A lone histidine, set in a loop, stands out among the aliphatic, polar and charged residues of the site examined here on an NAD(P)H-dependent FMN reductase from Actinomycetota. All structures and outcomes below are computed, and none reflects a measured affinity.

Target sequence: MAKPVLQIIVGSTRPGRVGRAIAHWFRDRAEQRGDFDVELIDLAEVALPFMDEPHHPRLKQYVNAHTKEWSATVERGDAYVFVTPEYNHSFTAVTKNALDYLHQEWQHKAAGFVSYGGVSGGTRAVNGLRQVVSTLKMVPIVEAVNIPFFPQFIGEDGTVTPNDVMNQSADAMLDELAKLTGALSALRAA

Starting binder: HHHHHLSEQEIAFRMQSAIVLKSLAQLVRDKRRRDGGSSPEAEEALRLVLDYMQRQFERERRNGLLDDDDDDDDDFLRRRRRRR

This is the structural model for those sequences.
């Protein structure tokens, strides 16, 4: 049986961002388990323009090459983890834009969240994301990684040095994602 | 009319869960139509997803009980259990 595909989506693009390093740590954790085929997707590299499709995404009548490529990429995924900072009590514009481009590709797939920020650890960003992904008919899980005061975990070489809470939270999230993805994949199959 | 017993976070969780449950019910209904009836595999998968959501809903309810400070006449069943 082929492993389900977990797509880890890096939801920041600014120069000096740390979200890719955090996503690499989570990717390494996920890969060590062996229950997913793991793909890291950096929205800075996907480089979607602001939503420019003329038809409602629910119709799946995409006209732009970048949308067709994004659709094919997301369609490979069986589950998703969104990695986001907290900007202005919310998640990033680039993440919202990437979600807004598609519709059917997201449906009935589990979503987990890795957030980071100051005192809240990005929990307010997650609250906003949960509303969006629920509306897109994804299944958001409550097990999450929230990283407060994140700079302390970034080493001099730019890699993440996790603490026990980060690792335990990642394991709990990945446990639930694996179980739920199995059930949801069965429901989607004809 | 006791809608003030729930925190804003609990209300949001219930609304999000309702959206998700509705979409899953539609998926199961569409699958039954295509297959000409129940699929034991699809029914088991739905049961596992619903069980997960039920456990998370109950976990969220228990956490919310510590923040709920309005319980004067909130539960007729609790009054009956106390009288046993």
């Amino acid at each position: 049986m082929a492993k389900p595909v977990l797509q880890i989506i890096v939801g920041s693009t600014r120069p000096g961002r740390v979200g890719r390093a955090i996503a690499h740590w989570f990717r390494d954790r996920a890969e060590q388990r062996g229950d997913f085929d793991v793909e890291l997707i950096d929205l800075a590299e996907v480089a979607l323009p602001f939503m420019d499709e003329p038809h409602h995404p629910r119709l799946k009548q995409y006209v732009n090459a970048h949308t067709k490529e994004w659709s094919a990429t997301v369609e490979r995924g069986d589950a998703y983890v969104f990695v986001t900072p907290e900007y202005n009590h919310s998640f990033t514009a680039v993440t919202k834009n990437a979600l807004d481009y598609l519709h059917q590709e997201w449906q009935h797939k589990a979503a987990g969240f890795v957030s980071y920020g100051g005192v809240s650890g990005g929990t307010r960003a997650v609250n906003g994301l949960r509303q969006v992904v629920s509306t897109l008919k994804m299944v958001p899980i409550v097990e999450a990684v929230n990283i407060p005061f994140f700079p302390q975990f970034i080493g001099e070489d730019g890699t993440v040095t996790p603490n026990d809470v980060m690792n335990q939270s990642a394991d709990a999230m990945l446990d639930e994602l694996a179980k739920l993805t199995g059930a949801l994949s069965a429901l989607r199959a004809a | 009319h006791h809608h003030h017993h729930l925190s804003e976070q609990e209300i949001a969780f219930r609304m999000q869960s309702a959206i998700v449950l509705k979409s899953l019910a539609q998926l199961v209904r569409d699958k039954r139509r295509r297959d000409g009836g129940s699929s034991p595999e699809a029914e088991e998968a739905l049961r596992l997803v619903l069980d997960y959501m039920q456990r998370q809903f109950e976990r969220e309810r228990r956490n919310g009980l510590l923040d709920d400070d309005d319980d004067d006449d909130d539960d007729f069943l609790r009054r009956r259990r106390r009288r046993r």

The binder has 84 residues and faces the target with two helices. All changes are made in the binder, and residues numbered above 100 belong to the target. Each round modifies the incumbent, the best design so far, which only a beneficial round replaces.

Round 1 tests p.Lys31Gln + p.Ala45Ser + p.Tyr52His. Lys31, in helix 1, hydrogen-bonds to the Ala189 backbone. In helix 2, Ala45 touches Ala183 and Leu187, while Tyr52 lies against Ile141, Glu176 and Leu180 and bonds to Val142 and Glu143. The set is predicted to be neutral. His52 keeps the packing and bonds to Glu176, and new backbone bonds from Arg34 may offset the losses.

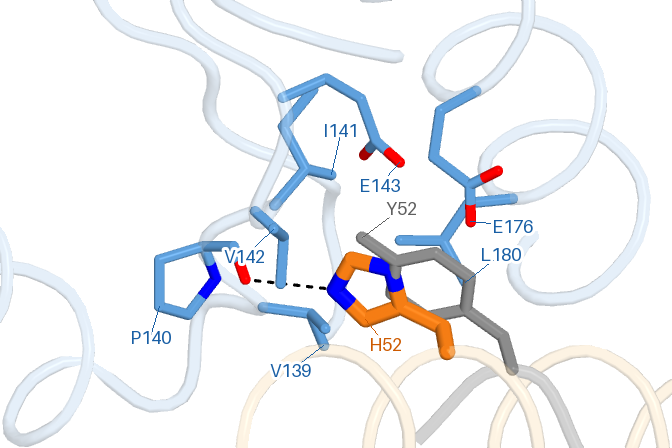
Binder p.Tyr52His (old side chain gray, new orange) with target Ile141, Glu176 and Leu180 (blue). In every panel, a dashed line is a polar contact in that particular model; only those that persist from model to model count as bonds in the text.

Round 2, p.Val20Ile + p.Ser23Ile + p.Ala45Ile, alters Val20 (against Ser134 and Val139), Ser23 (against Lys137) and again Ala45. Computed binding goes down sharply. No reliable pose emerges, perhaps because the larger branched side chains together crowd the interface.

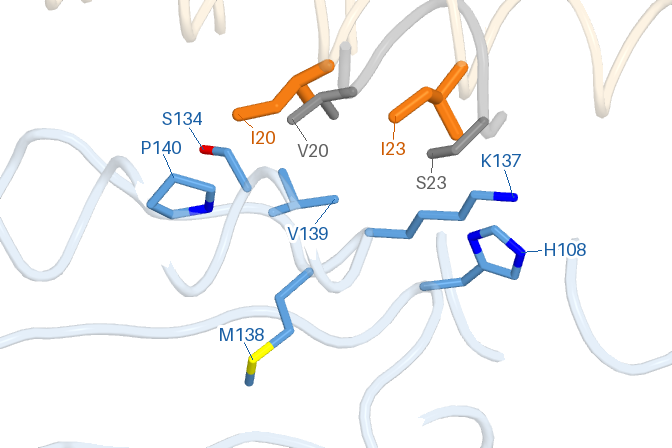
Binder p.Val20Ile + p.Ser23Ile with target Ser134, Lys137 and Val139.

In round 3, p.Ala45Met + p.Leu46Ile replaces the same alanine and a neighbour lacking steady target contact. The predicted effect is neutral. Met45 additionally reaches Leu184 while Tyr52 loses Ile141, suggesting an even trade.

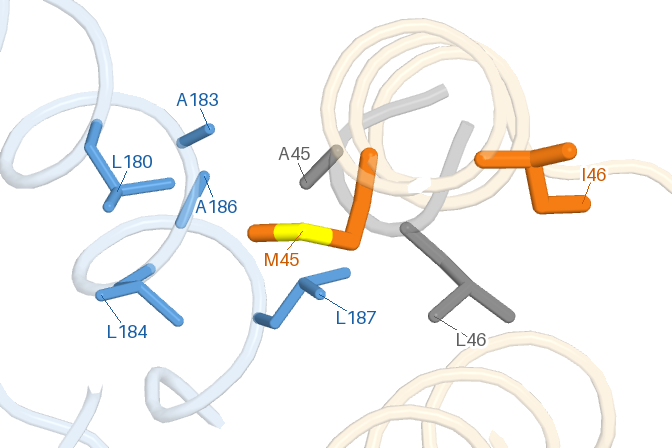
Binder p.Ala45Met + p.Leu46Ile with target Ala183, Leu184 and Leu187.

Round 4 brings p.Gln16Glu + p.Leu24Arg to helix 1, where Gln16 meets Arg130, Gln131 and Ser134, and Leu24 grazes His108, Leu184 and Leu187. The pair is predicted to be strongly deleterious. The binder cannot be placed reliably; a charge beside the target's leucines is one possible cause.

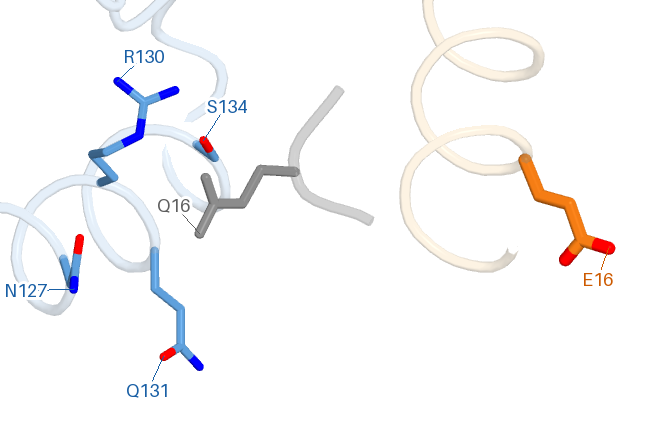
Binder p.Gln16Glu, overlaid on the earlier pose, with target Arg130, Gln131 and Ser134.

Round 5, p.Gln16Asn + p.Ser17Met, shortens that glutamine and replaces a serine with no steady contact. Computed binding goes up, and both changes are carried forward. Asn16 retains only Ser134, Met17 finds no steady partner, and Lys31 now bonds to the Arg188 and Ala190 backbone. The gain may come from the shifted pose, since local contacts do not explain it.

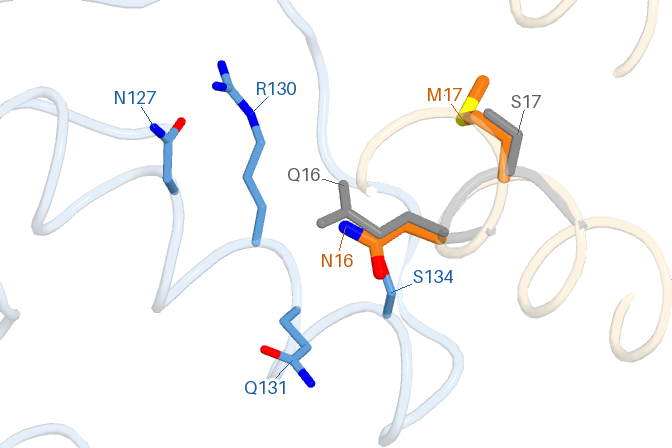
Binder p.Gln16Asn + p.Ser17Met with target Arg130, Gln131 and Ser134.

Round 6 tests p.Ser23Gln + p.Tyr52His. Ser23 bonds to His108 and touches Lys137, while Tyr52 bonds to Glu143 from its seat on Ile141, Glu176 and Leu180. Computed binding goes down. Gln23 loses the His108 bond and His52 switches to Glu176. As His52 appeared in a neutral round, Gln23 is the likelier cause, though it is not isolated.

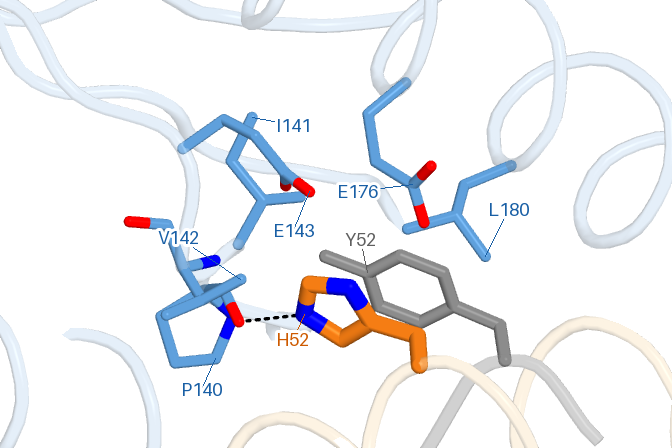
Binder p.Tyr52His with target Ile141, Glu143 and Glu176.

In round 7, p.Lys31Ile + p.Arg59Glu replaces a lysine bonded to the target's C-terminal backbone and a helix 2 arginine salt-bridged to Glu143. This is predicted to be deleterious. Ile31 rests on Leu187 and Ala190, and Glu59 has no steady partner. Lost hydrogen bonds or repulsion from Glu143 could be responsible.

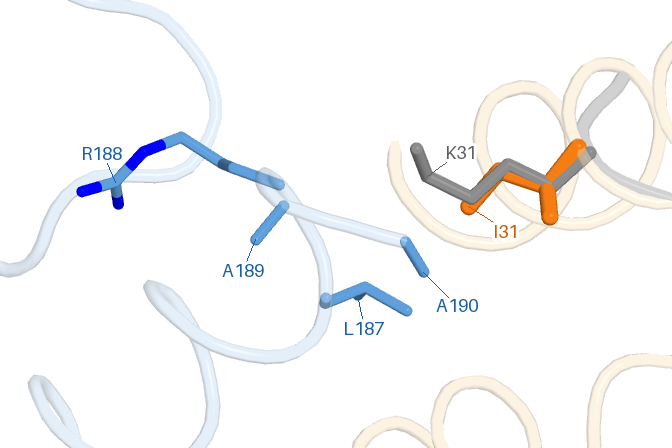
Binder p.Lys31Ile with target Leu187, Arg188 and Ala190.

Round 8 makes p.Ile19His + p.Arg83Ser. Ile19 brushes Ser134 and Thr135, and Arg83, in the binder's tail, has no steady contact. Computed binding goes down. The pose shifts and His19 merely grazes Ser134, leaving the result unexplained.

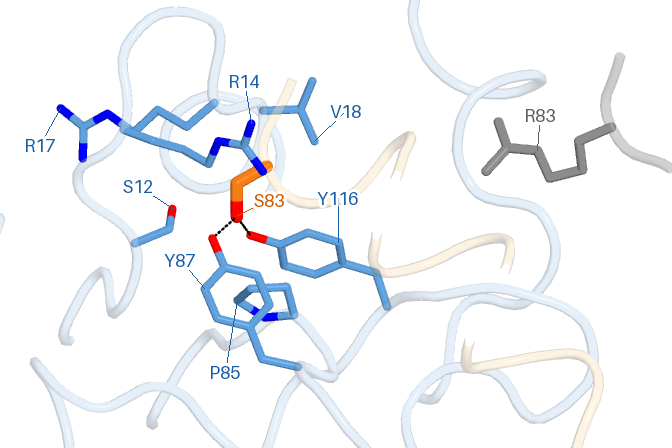
Binder p.Arg83Ser, with the old binder overlaid on the new pose, and target Arg14, Arg17 and Tyr87.

Round 9, p.Gln56Ser + p.Arg59His, alters two helix 2 partners of Glu143, of which Gln56 also touches Val142. Computed binding goes up substantially, making this the incumbent. Both new residues lie against Val142. Shorter side chains may fit this target loop better, and the salt bridge appears dispensable.

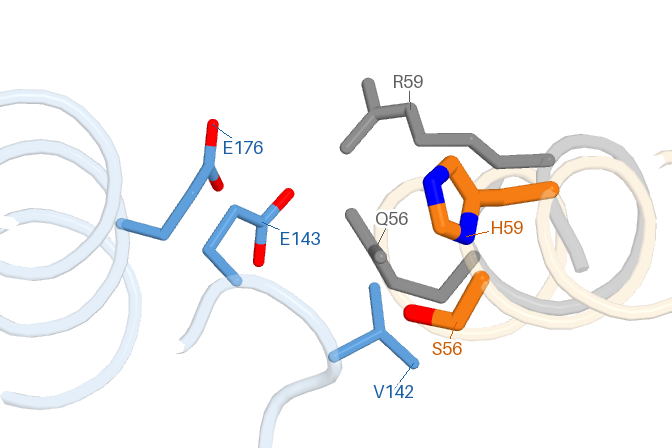
Binder p.Gln56Ser + p.Arg59His with target Val142, Glu143 and Glu176.

Round 10 tests p.Leu24Val + p.Arg82Gly. Leu24 lightly touches Val139 and Leu184, while Arg82 in the tail has no steady partner. The predicted effect is strongly deleterious. Val24 grazes only Val139, and Val49 loses Leu184 as the pose moves. Leucine's reach may help seat the helices, although the tail change could contribute.

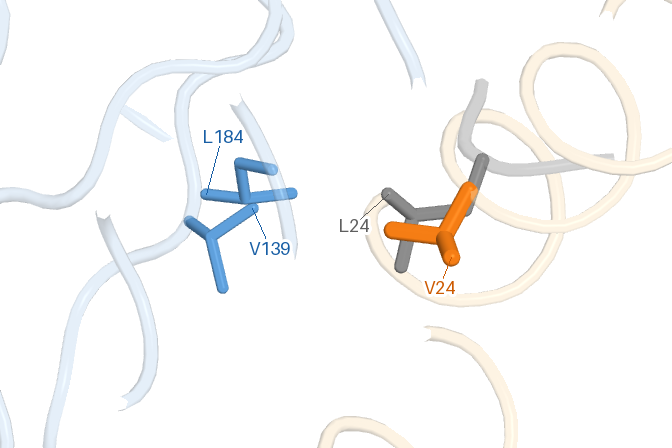
Binder p.Leu24Val with target Val139 and Leu184.

Round 11 combines p.Leu27His + p.Lys31Tyr + p.Ala42Pro. All three original residues touch Leu187, Ala42 only faintly; Leu27 also meets His108 and Arg188, and Lys31 bonds to the Ala189 backbone. Computed binding goes down steeply. His27 bonds to the Leu187 backbone and Tyr31 and Pro42 reach Ala190, but Arg34 loses backbone bonds. That loss, or proline straining helix 2, may be the cause.

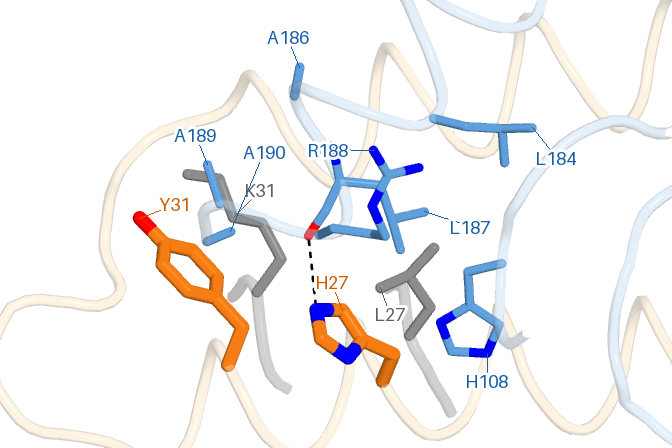
Binder p.Leu27His + p.Lys31Tyr with target His108, Leu187 and Ala190.

In round 12, p.Arg34Glu + p.Glu41Lys + p.Tyr52Thr replaces an arginine bonded to the backbone from Leu187 to Ala189, a glutamate without steady contact, and the tyrosine spanning Ile141, Glu143, Glu176 and Leu180. The set is predicted to be strongly deleterious. Glu34 touches only Ala190, and Thr52 keeps just Ile141 and a bond to Glu176. Losing the broad ring or arginine's hydrogen-bond donors plausibly matters.

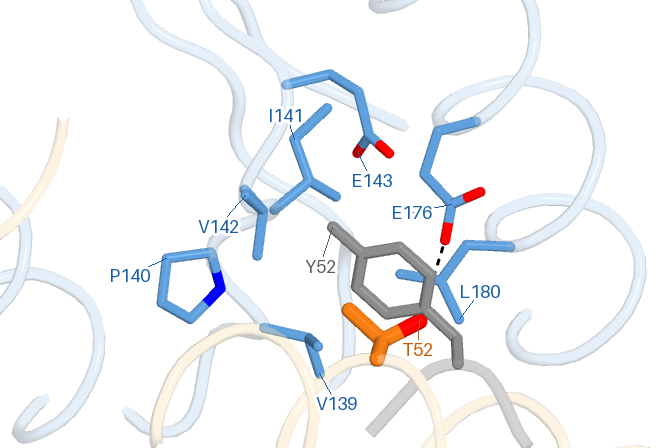
Binder p.Tyr52Thr with target Ile141, Glu176 and Leu180.

Round 13, p.Leu27Arg + p.Asp75Gly + p.Arg83Ala, replaces the leucine against His108, Leu187 and Arg188, plus two tail residues without steady contacts. It is predicted to be beneficial and becomes the incumbent. Arg27 lies along Arg188 and bonds to its backbone, while a shift brings Gln9 onto Gln131 and Phe13 onto Ser134 and Pro140. Arginine may suit the free carbonyls at the end of the target's helix, but its contribution is not isolated.

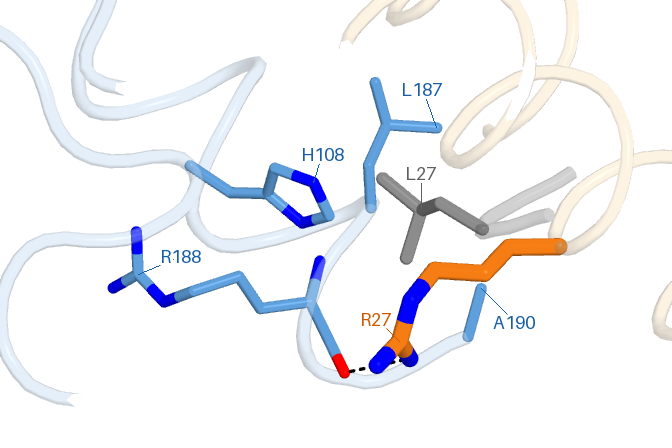
Binder p.Leu27Arg, with the old binder overlaid on the new pose, and target His108, Leu187 and Arg188.

Round 14 tests p.Asn16Tyr + p.Arg55Glu + p.Glu60Trp. Asn16 now bonds to Ser134 and Thr135, and salt bridges link Arg55 to Glu176 and Glu60 to Arg130. Computed binding goes down markedly. Tyr16 and Trp60 both lean on Arg130, and Glu55 has no steady partner. Aromatic packing apparently cannot replace the polar pairings.

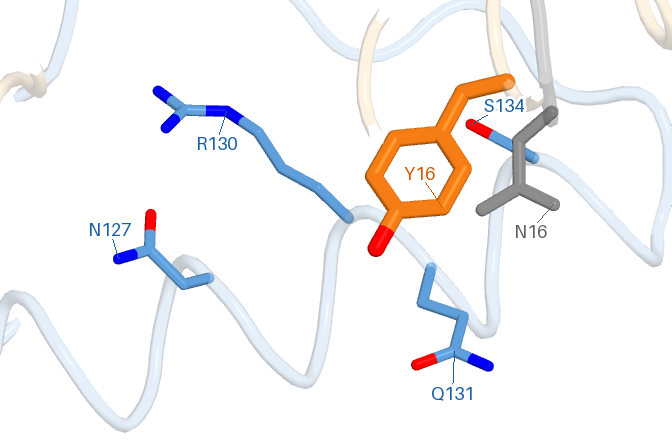
Binder p.Asn16Tyr, with the old binder overlaid on the new pose, and target Arg130, Gln131 and Ser134.

Round 15, p.Asn16Tyr + p.Arg34Tyr, changes the same asparagine and an arginine that now only grazes Ala190. The pair is predicted to be strongly deleterious. No dependable pose results. Its recurrence makes bulky Tyr16 suspect, though it is never tested alone.

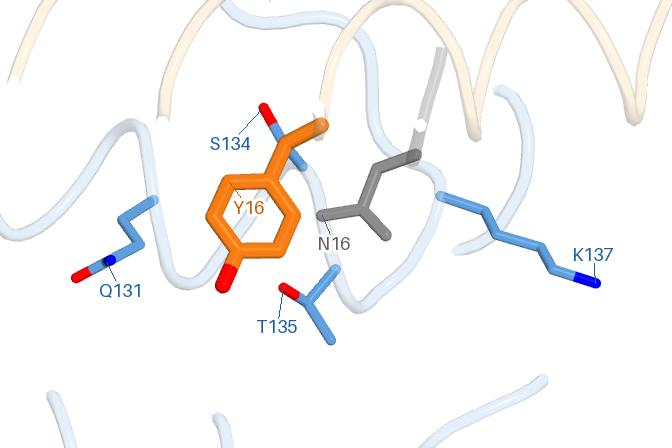
Binder p.Asn16Tyr with target Ser134, Thr135 and Lys137.

Round 16 makes p.Leu46Met + p.Leu48Met + p.Val49Ala in helix 2, where Leu46 brushes Leu187, Leu48 covers Ala183 and Val49 meets Leu184. Computed binding goes down sharply. The binder's placement becomes uncertain, possibly because the nonpolar fit against the target's helix is disturbed.

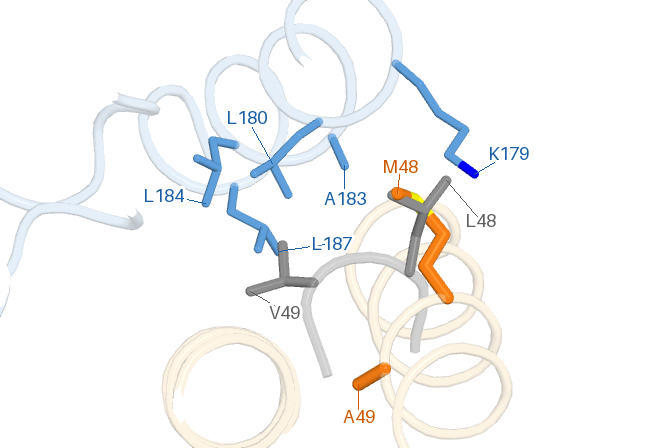
Binder p.Leu48Met + p.Val49Ala with target Ala183, Leu184 and Leu187.

Round 17, p.Arg34Glu + p.Leu48His, revisits the arginine near Ala190 and the leucine on Ala183. The predicted effect is strongly deleterious. Glu34 has no steady contact, His48 touches Leu180 and Ala183, Tyr52 trades its Glu176 bond for Val142 and Glu143, and Ser56 loses its bond to Arg130. A polar ring may suit this nonpolar patch poorly, or an acid may be disfavoured near the target's C-terminus.

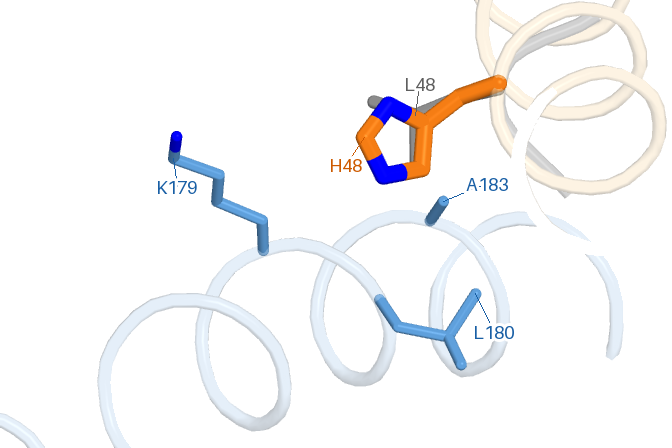
Binder p.Leu48His with target Lys179, Leu180 and Ala183.

The best design overall comes from round 13 and carries p.Gln16Asn + p.Ser17Met + p.Leu27Arg + p.Gln56Ser + p.Arg59His + p.Asp75Gly + p.Arg83Ala. Its interface is confidently modelled, and its computed binding is far above that of the start.

Final binder: HHHHHLSEQEIAFRMNMAIVLKSLAQRVRDKRRRDGGSSPEAEEALRLVLDYMQRSFEHERRNGLLDDDDDDDDGFLRRRRRAR

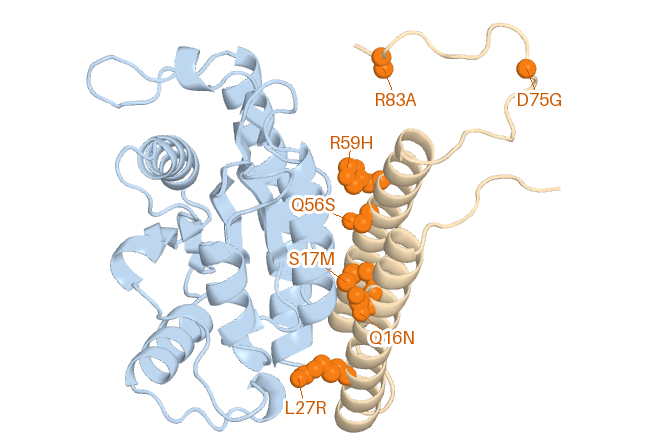
The whole final complex, with the target pale blue, the binder pale orange and side chains that differ from the start as orange spheres.

The predictions favour a nonpolar centre with polar edges. Binder Leu24, Ala45, Leu48 and Val49 cover the target helix around Ala183, Leu184 and Leu187, with serine or methionine also tolerated at position 45. Position 52 appears to need a ring across Ile141, Glu176 and Leu180. Phe13, Met17, Ile19, Val20 and Met53 supply nonpolar cover for the target loop from Lys137 to Pro140.

At the edges, the models favour a small amide at binder position 16 for Ser134 and Thr135, and long basic side chains among positions 27, 31 and 34 for the target's C-terminal backbone. They also favour compact polar residues at binder positions 56 and 59, with Arg55 and Glu60 opposite Glu176 and Arg130. Changes to avoid in the binder include tyrosine at 16, larger residues at 23, arginine or valine at 24, acids at 34, 55 or 59, proline in helix 2, histidine at 48, and small residues at 49 or 52. Every round combines changes, so each of these preferences remains an inference.